Side-chain recognition between a minibinder and a Saccharothrix dehydratase

The starting design was a 64-residue minibinder that laid four strands and a helix against the 3-hydroxyacyl-[acyl-carrier-protein] dehydratase of Saccharothrix. All structures and outcomes here came from computation, with no assay behind them.

Target sequence: MIDADGIRAVLPHRPPMLLVDRVDECVDGERIRAVRQVVATEPWFAASGVPVADAYPQALMLESWAQTAGVLVTKESPNPDVLSGTVMLFGSASGVEFHGQVTAGQVMEHHVTIGRVIGDSVVAGGKTVVDGETVMTVDQIIMMFQPASVLRPQAVGKEESHA

Starting binder: MSSKIKLKKVEVKLERDEDGNFVVRLIEYLEEDGKPIKKERIFAVEKPESFYGLDPNDNRMKFS

A model of the two together, with the target as the first chain:
């Protein structure tokens, strides 16, 4: 069980783009189950007068699922500030399919299972369930661990750091 | 039998409205039973950098 504060200690995302409310089960190196309640006040519902009953954007359903994957693969070495150390970057996804819609008031239940770990890469897949029905499946997502310095160019050969 | 809907591409464009507020245009390129579907939404945001993971200018996420 990981609450909202625990998730903020692991993930760099913040509102309105922190899309995981609570982790209900986490088996290190294996699988995770987490939930996100869809609420009518999210920006993507209010921005153009979109009705509350409108379907949740598919891309954000995937993003919420991917953040759940991020908790699973980064909790052993958390880096929520992404200023130093190691960061996780998403590389690719395959077989992302949607089998239903999600609307305000419903709860997405994300299931992520690690398939393989190959060097600095983690391969995972899973699904999202709403009210007992699968609404999204992901065959494969590839995540890559990189040094945080890849986000921050460095001056080379300018002063002390010559090789 | 349910239709299969696949995500093929996502574009995220940061724009300003007439009042100067940040808005995000989210464009989803989907495929339903082999036929392309495009969905577009525009919504307000306070901090545009909060869309980590959805920024297509990063070009890191590939779909197949």

The binder's first strand paired backbone to backbone with target Val96 and Phe98, and its fourth with target Gly91, Ala93 and Gly95. The middle strands covered target Pro43, Trp44 and Pro57 through Ala59, while the helix rested on target His13, Met17 and Leu60. Each candidate was made from the best design so far, the incumbent, and compared with it.

The L26I, M61F candidate looked like a large step backward in predicted binding. Binder Leu26, on the second strand, had grazed target Pro57 and Ala59, and loop residue Met61 had lain against target Phe90 and Ser92. No reliable pose emerged. A rigid ring may have crowded the methionine's site, but the two replacements could not be separated.

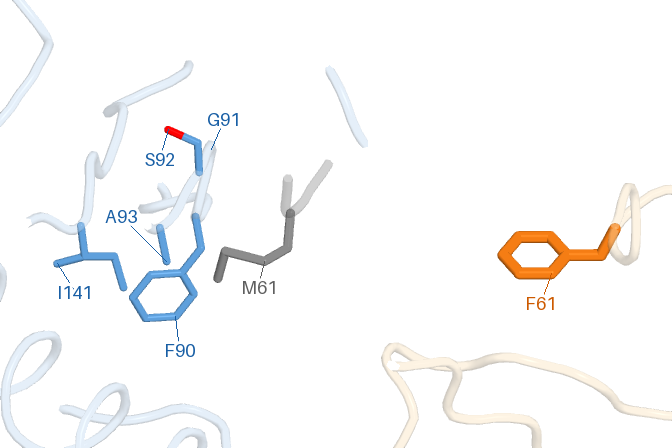
M61F laid onto the earlier pose near target Phe90 and Ser92, with the old side chain gray, the new one orange and target residues blue. Only one of the repeated predictions is pictured each time, with dashes for its possible hydrogen bonds; some don't hold up in repeat predictions, and the text doesn't count them.

Next came R41H, which was predicted to leave binding about the same. On the binder's third strand, Arg41 had formed a salt bridge with target Asp54, hydrogen-bonded to the backbone of Ala55 and packed on Pro57. Histidine kept only the packing, suggesting that the polar links were dispensable. The starting design remained the incumbent.

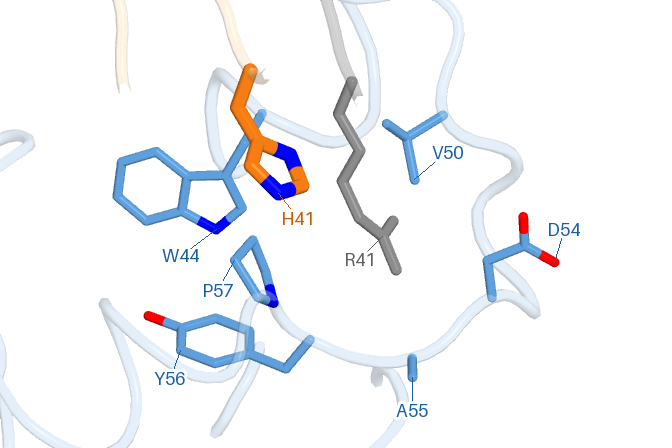
R41H beside target Asp54, Ala55 and Pro57.

Introducing S64R decreased predicted affinity. The binder's terminal Ser64 had paired with target Ala93 and Gly95 through its backbone, which arginine could equally supply. The candidate had no dependable pose, and the old contacts did not explain the loss.

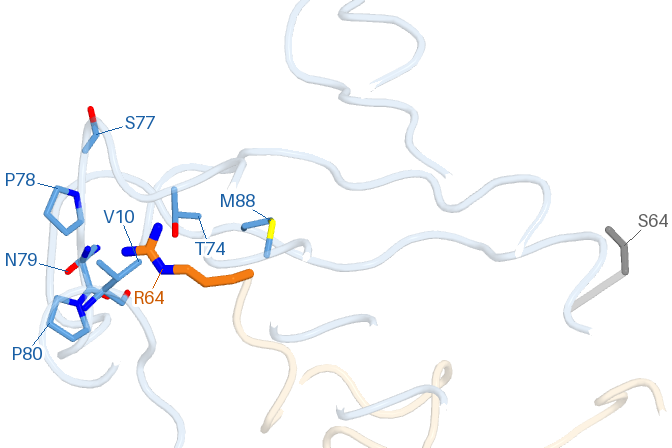
S64R laid onto the earlier pose, with target Thr74, Ser77 and Met88.

For L30F with R60V, the prediction was little change in binding. At binder position 30, on the second strand, phenylalanine kept the contact with target Gln58 and also reached Phe98. In the binder's helix, Arg60 had skimmed target Leu89 and Phe90, whereas valine merely brushed Glu159. Neither replacement was kept.

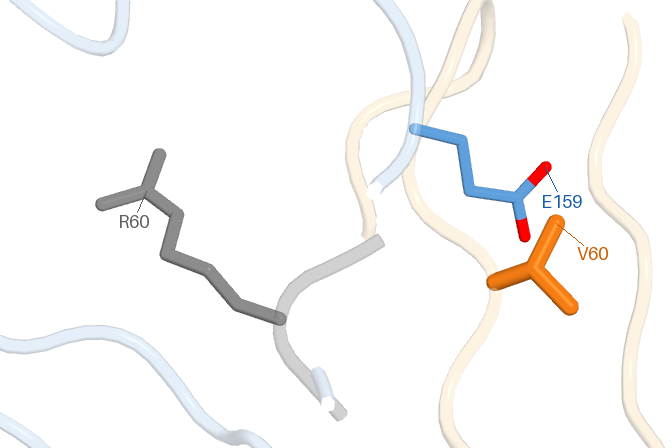
R60V near target Glu159, with the old binder laid onto the new pose.

Combining L7M and L26Q brought a steep decline in predicted binding and no credible pose. Binder Leu7 had paired with target Val96 and packed against it and Phe98. Methionine is more flexible, and glutamine put a polar group near target Pro57 and Ala59, so either might have loosened a nonpolar fit.

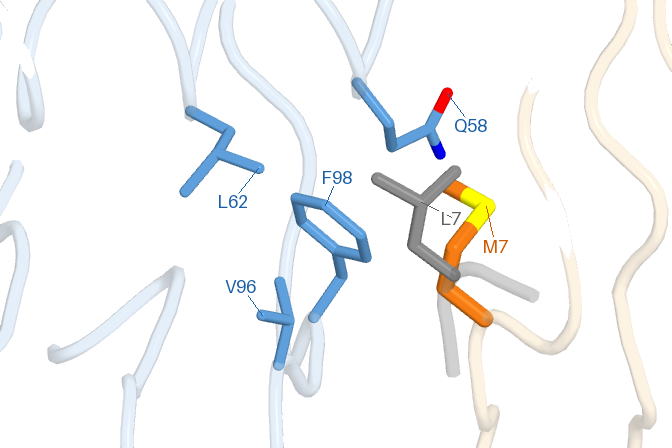
L7M laid onto the earlier pose beside target Val96 and Phe98.

L26I with E28Q was a predicted loss for binding. Binder Glu28, on the second strand, had hydrogen-bonded to the backbone of target Gln58 and Ala59, where a carboxylate should suit the amide groups. Neutralizing it may have mattered, as may branching at position 26, but the pose was too uncertain to tell.

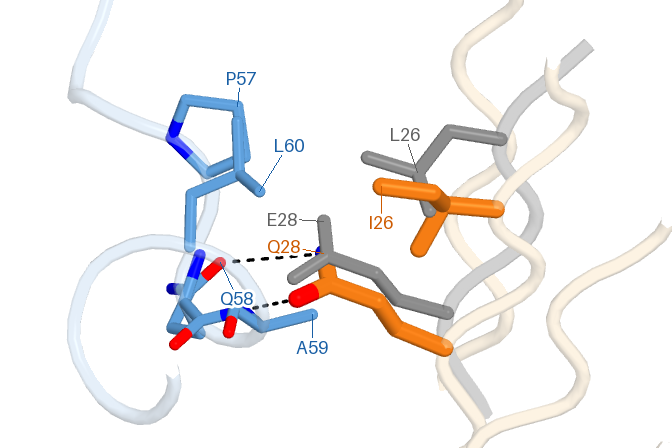
E28Q and L26I near target Pro57, Gln58, Ala59 and Leu60.

The R41K, A44V candidate looked like a step backward in the modelling and could not be placed with confidence. Lysine preserved the charge facing target Asp54 but lacked arginine's flat end group for lying on Pro57. Valine added bulk where binder Ala44 had only grazed target Pro43. Either could have been responsible.

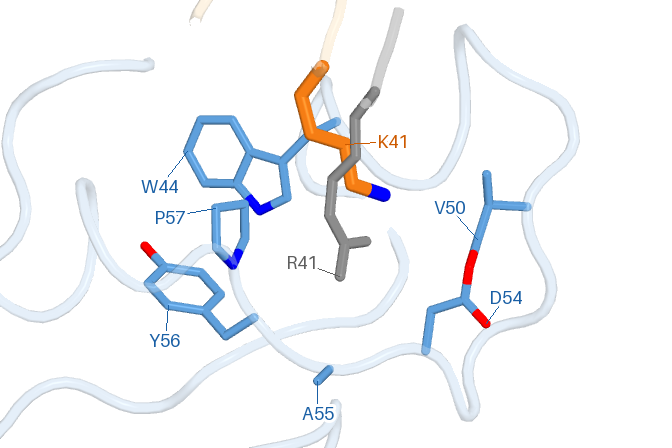
R41K beside target Asp54, Ala55 and Pro57.

Next came S2Q with K4F, which were predicted to hurt binding. In the binder's opening loop, Ser2 had no steady contact and Lys4 only brushed target Glu97 and Phe98. No reliable pose resulted, and such sparse contacts left the decline unexplained.

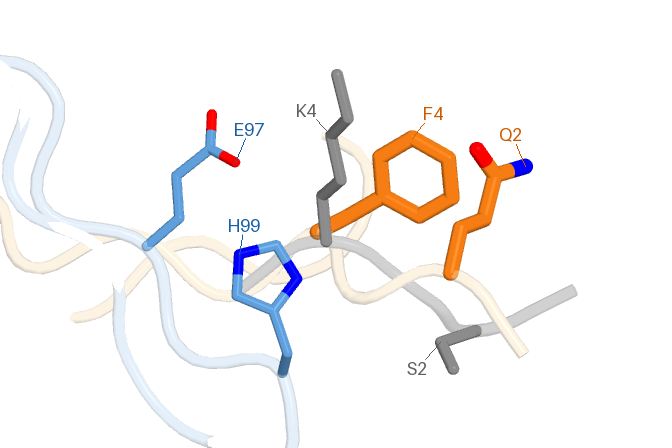
K4F and S2Q near target Glu97 and His99.

Introducing D58F increased predicted affinity. Asp58, in the binder's helix, had made no steady contact, whereas phenylalanine packed on target Ala59 and Glu63. The ring probably filled unused space while removing a negative charge near the target's glutamate. Elsewhere, binder Phe51, Tyr52 and Asn57 gained contacts with target Pro16, Val82 and Phe90, respectively. This candidate became the incumbent.

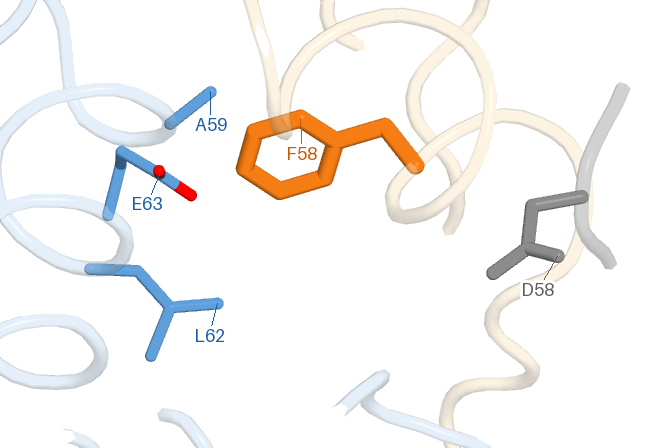
D58F beside target Ala59, Leu62 and Glu63, with the old binder laid onto the new pose.

For N57S with S64R, the prediction was essentially unchanged binding. Serine at binder position 57 gave up asparagine's packing and hydrogen bond with target Phe90. Binder Arg64 kept the strand pairing and added contact with target Ser94. These effects may have cancelled, and the cost of S64R evidently depended on its context. The incumbent stood.

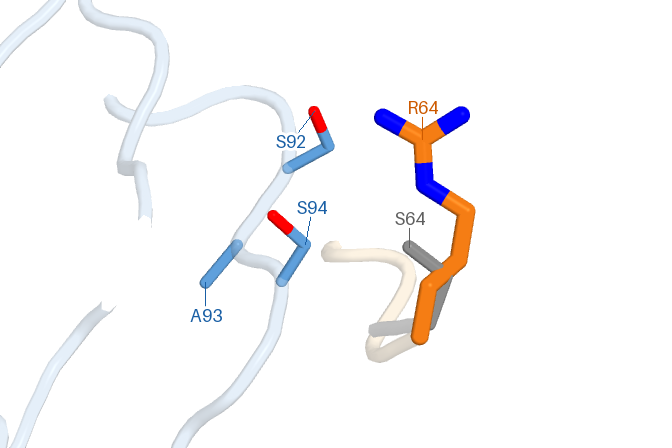
S64R alongside target Ser92, Ala93 and Ser94.

Making A44G produced no appreciable shift in predicted binding. On the binder's third strand, both alanine and glycine merely skirted target Pro43, so the methyl group apparently contributed little. Binder Phe51 lost its contact with target Pro16, and the replacement was not retained.

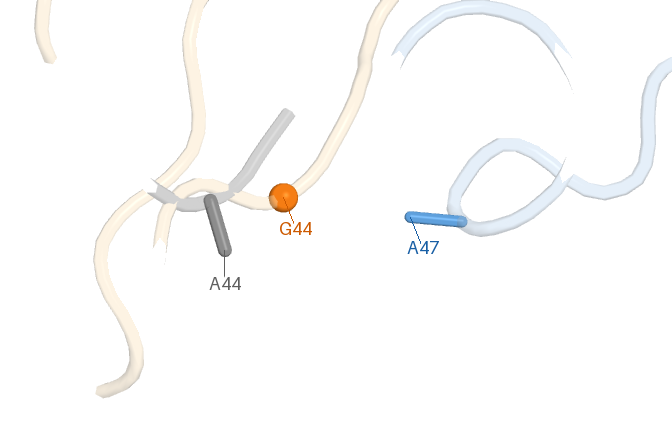
A44G near target Ala47.

V10I with R41G was a predicted loss for binding. On the binder's first strand, isoleucine packed on target Ala59 just as valine had. Glycine, however, surrendered binder Arg41's packing on target Ala47, Val50 and Pro57 and its hydrogen bond to Ala55. The missing side chain was the likelier cause, though it was not tested alone.

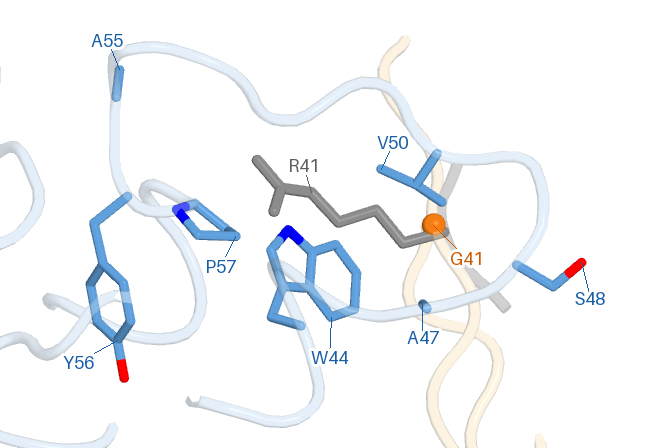
R41G among target Trp44, Ala47, Val50, Ala55 and Pro57.

The E28R, F43K candidate looked like a large step backward in predicted binding, with no trustworthy pose. Arginine at binder position 28 could not accept the hydrogen bonds that glutamate had received from target Gln58 and Ala59. Lysine put a charge where binder Phe43 had covered target Pro43 and Trp44. Both were plausible mismatches.

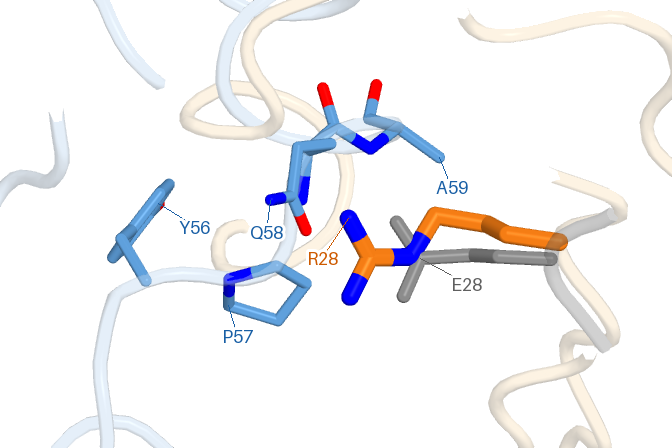
E28R laid onto the earlier pose beside target Pro57, Gln58 and Ala59.

Next came G53F with M61A, which were predicted to help binding. Gly53, in the binder's helix, had scarcely reached the target, whereas phenylalanine packed on target Pro12, His13, Val82 and Leu151, plausibly filling a largely nonpolar hollow. Binder Ala61 kept contact with target Phe90 but let go of Ser92, Ala93 and Ile141. Binder Glu40 also gained backbone pairing with target Val50. The pair shared the credit and passed into the new incumbent.

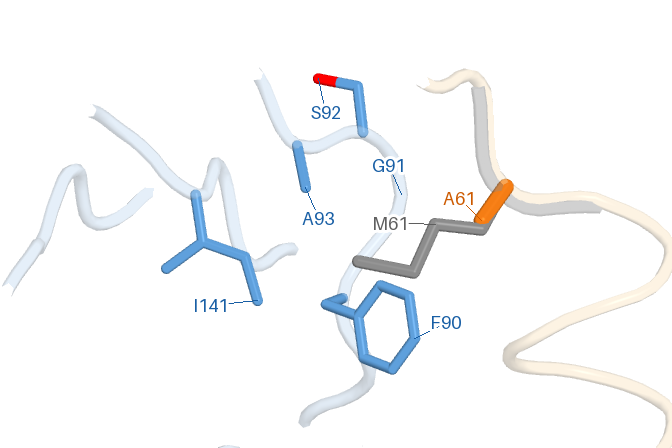
M61A beside target Phe90, Ser92, Ala93 and Ile141.

Introducing K6E and L26F sharply decreased predicted affinity. Binder Lys6 had lain against target Glu97, but glutamate made no steady contact, perhaps because like charges repelled. Binder Phe26 touched target Ala59 and Leu60, where leucine had touched Pro57 and Leu60. The pose shifted, breaking the binder's hydrogen bonds to target Val50 and Ala55, and new contacts along its helix did not compensate.

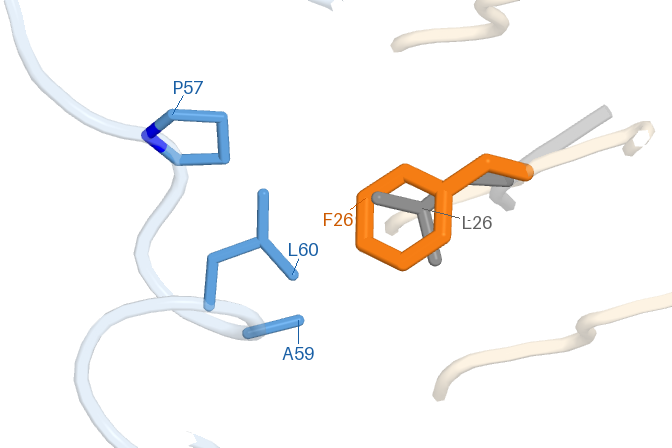
L26F beside target Pro57, Ala59 and Leu60.

For S50N with P56A, the prediction was enhanced binding. Binder Ser50 had only skimmed the target's loop, while the longer asparagine hydrogen-bonded to the backbone of target Pro15. Binder Ala56 packed on target Leu89, where proline had met Leu151, and binder Phe53 extended to target Val87 and Leu89. Removing proline may have let the helix settle, though neither replacement was isolated. Both were carried forward.

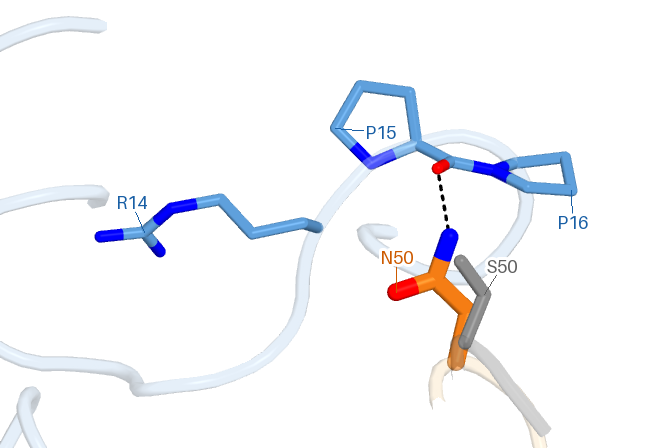
S50N beside target Arg14, Pro15 and Pro16.

Making L7R brought a steep decline in predicted binding and left no convincing pose. Binder Leu7 had packed on target Val96 and Phe98 within the strand pairing. This single replacement suggested that the nonpolar site could not accommodate a long, charged side chain.

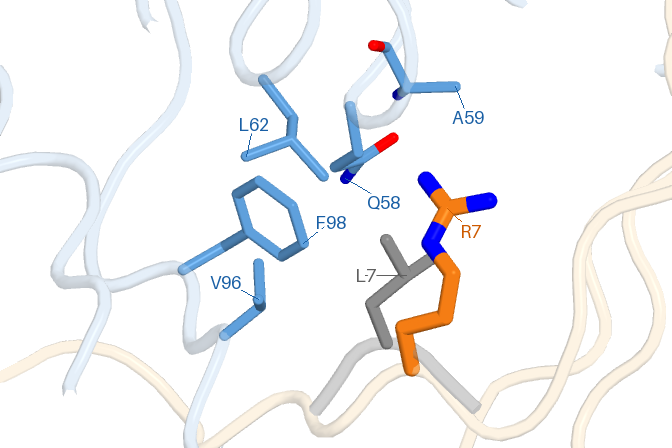
L7R laid onto the earlier pose beside target Leu62, Val96 and Phe98.

E28Q with I42T was a predicted loss for binding. Binder Gln28 retained the hydrogen bonds to target Gln58 and Ala59, although a neutral amide may hold them more weakly. Binder Thr42 lost the backbone pairing that isoleucine had made with target Ser48, and binder Phe43 slipped off target Ala47. Either replacement could have contributed.

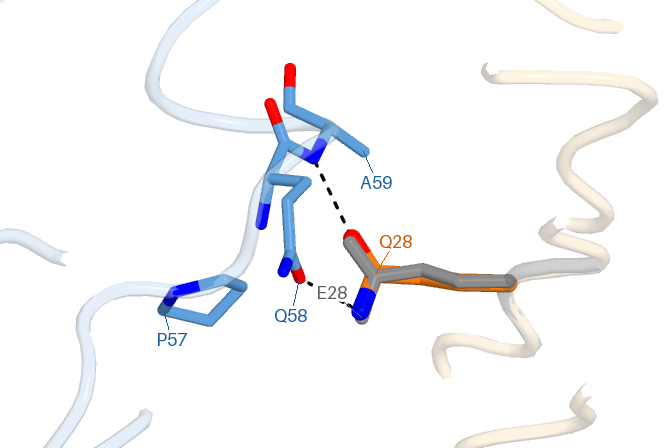
E28Q beside target Pro57, Gln58 and Ala59.

The R41Y, F53I candidate looked like an improvement in predicted binding. Binder Tyr41 gave up the hydrogen bond to target Ala55 but packed on Ala47 as well as Pro57, consistent with packing mattering more than charge there. Binder Ile53 kept target Pro12, His13 and Leu151 while releasing Val82, Val87 and Leu89. Binder Leu26 and Arg60 gained contacts with target Leu60 and Leu89, respectively. The gain belonged to the pair, and both were kept.

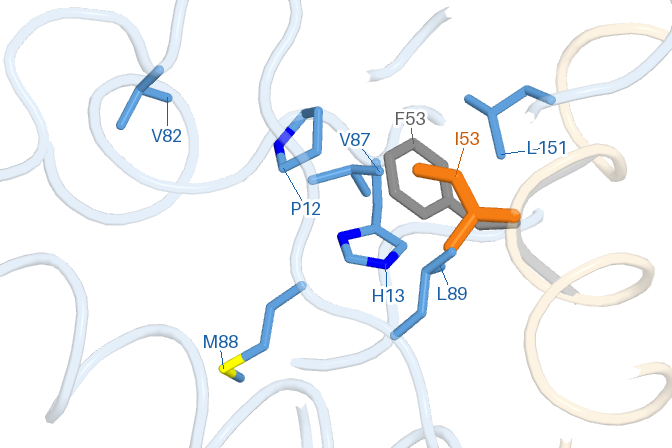
F53I among target Pro12, His13, Val82, Leu89 and Leu151.

That candidate was the best overall. It differed from the start by R41Y, S50N, G53I, P56A, D58F and M61A, had a confidently modelled interface, and was predicted to bind far better.

Final binder: MSSKIKLKKVEVKLERDEDGNFVVRLIEYLEEDGKPIKKEYIFAVEKPENFYILDANFNRAKFS

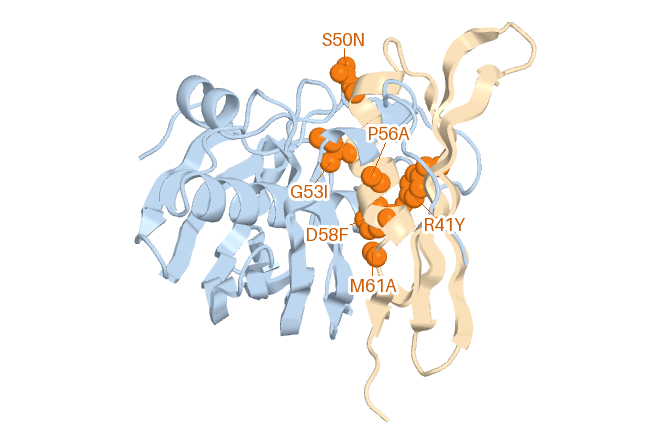
The final complex, with the target pale blue, the binder pale orange and side chains that differ from the start as orange spheres.

The predictions favored a binder anchored by backbone pairing, with positions 5 and 7 against target Phe98 and Val96, positions 62 and 64 against target Gly91 through Gly95, and positions 40 and 42 against target Val50 and Ser48. Among side chains, the clearest evidence supported leucine at binder position 7 and phenylalanine at 58, which finally rested on target Ala59, Leu62 and Phe90. Paired replacements supported a sizeable nonpolar group at 53 against target Pro12, His13 and Leu151, tyrosine at 41 over target Pro57, asparagine at 50 for the backbone of target Pro15, and alanine at 56 and 61.

The predictions also favored keeping binder Lys6 beside target Glu97, Leu26 and Glu28 at target Pro57 through Leu60, and Phe43 over target Pro43 and Trp44, although these were only ever changed in pairs. They weighed most directly against arginine at binder position 7, and more tentatively against reversing the charge at 6 or 28, putting a charge at 43, or stripping the side chain from 41.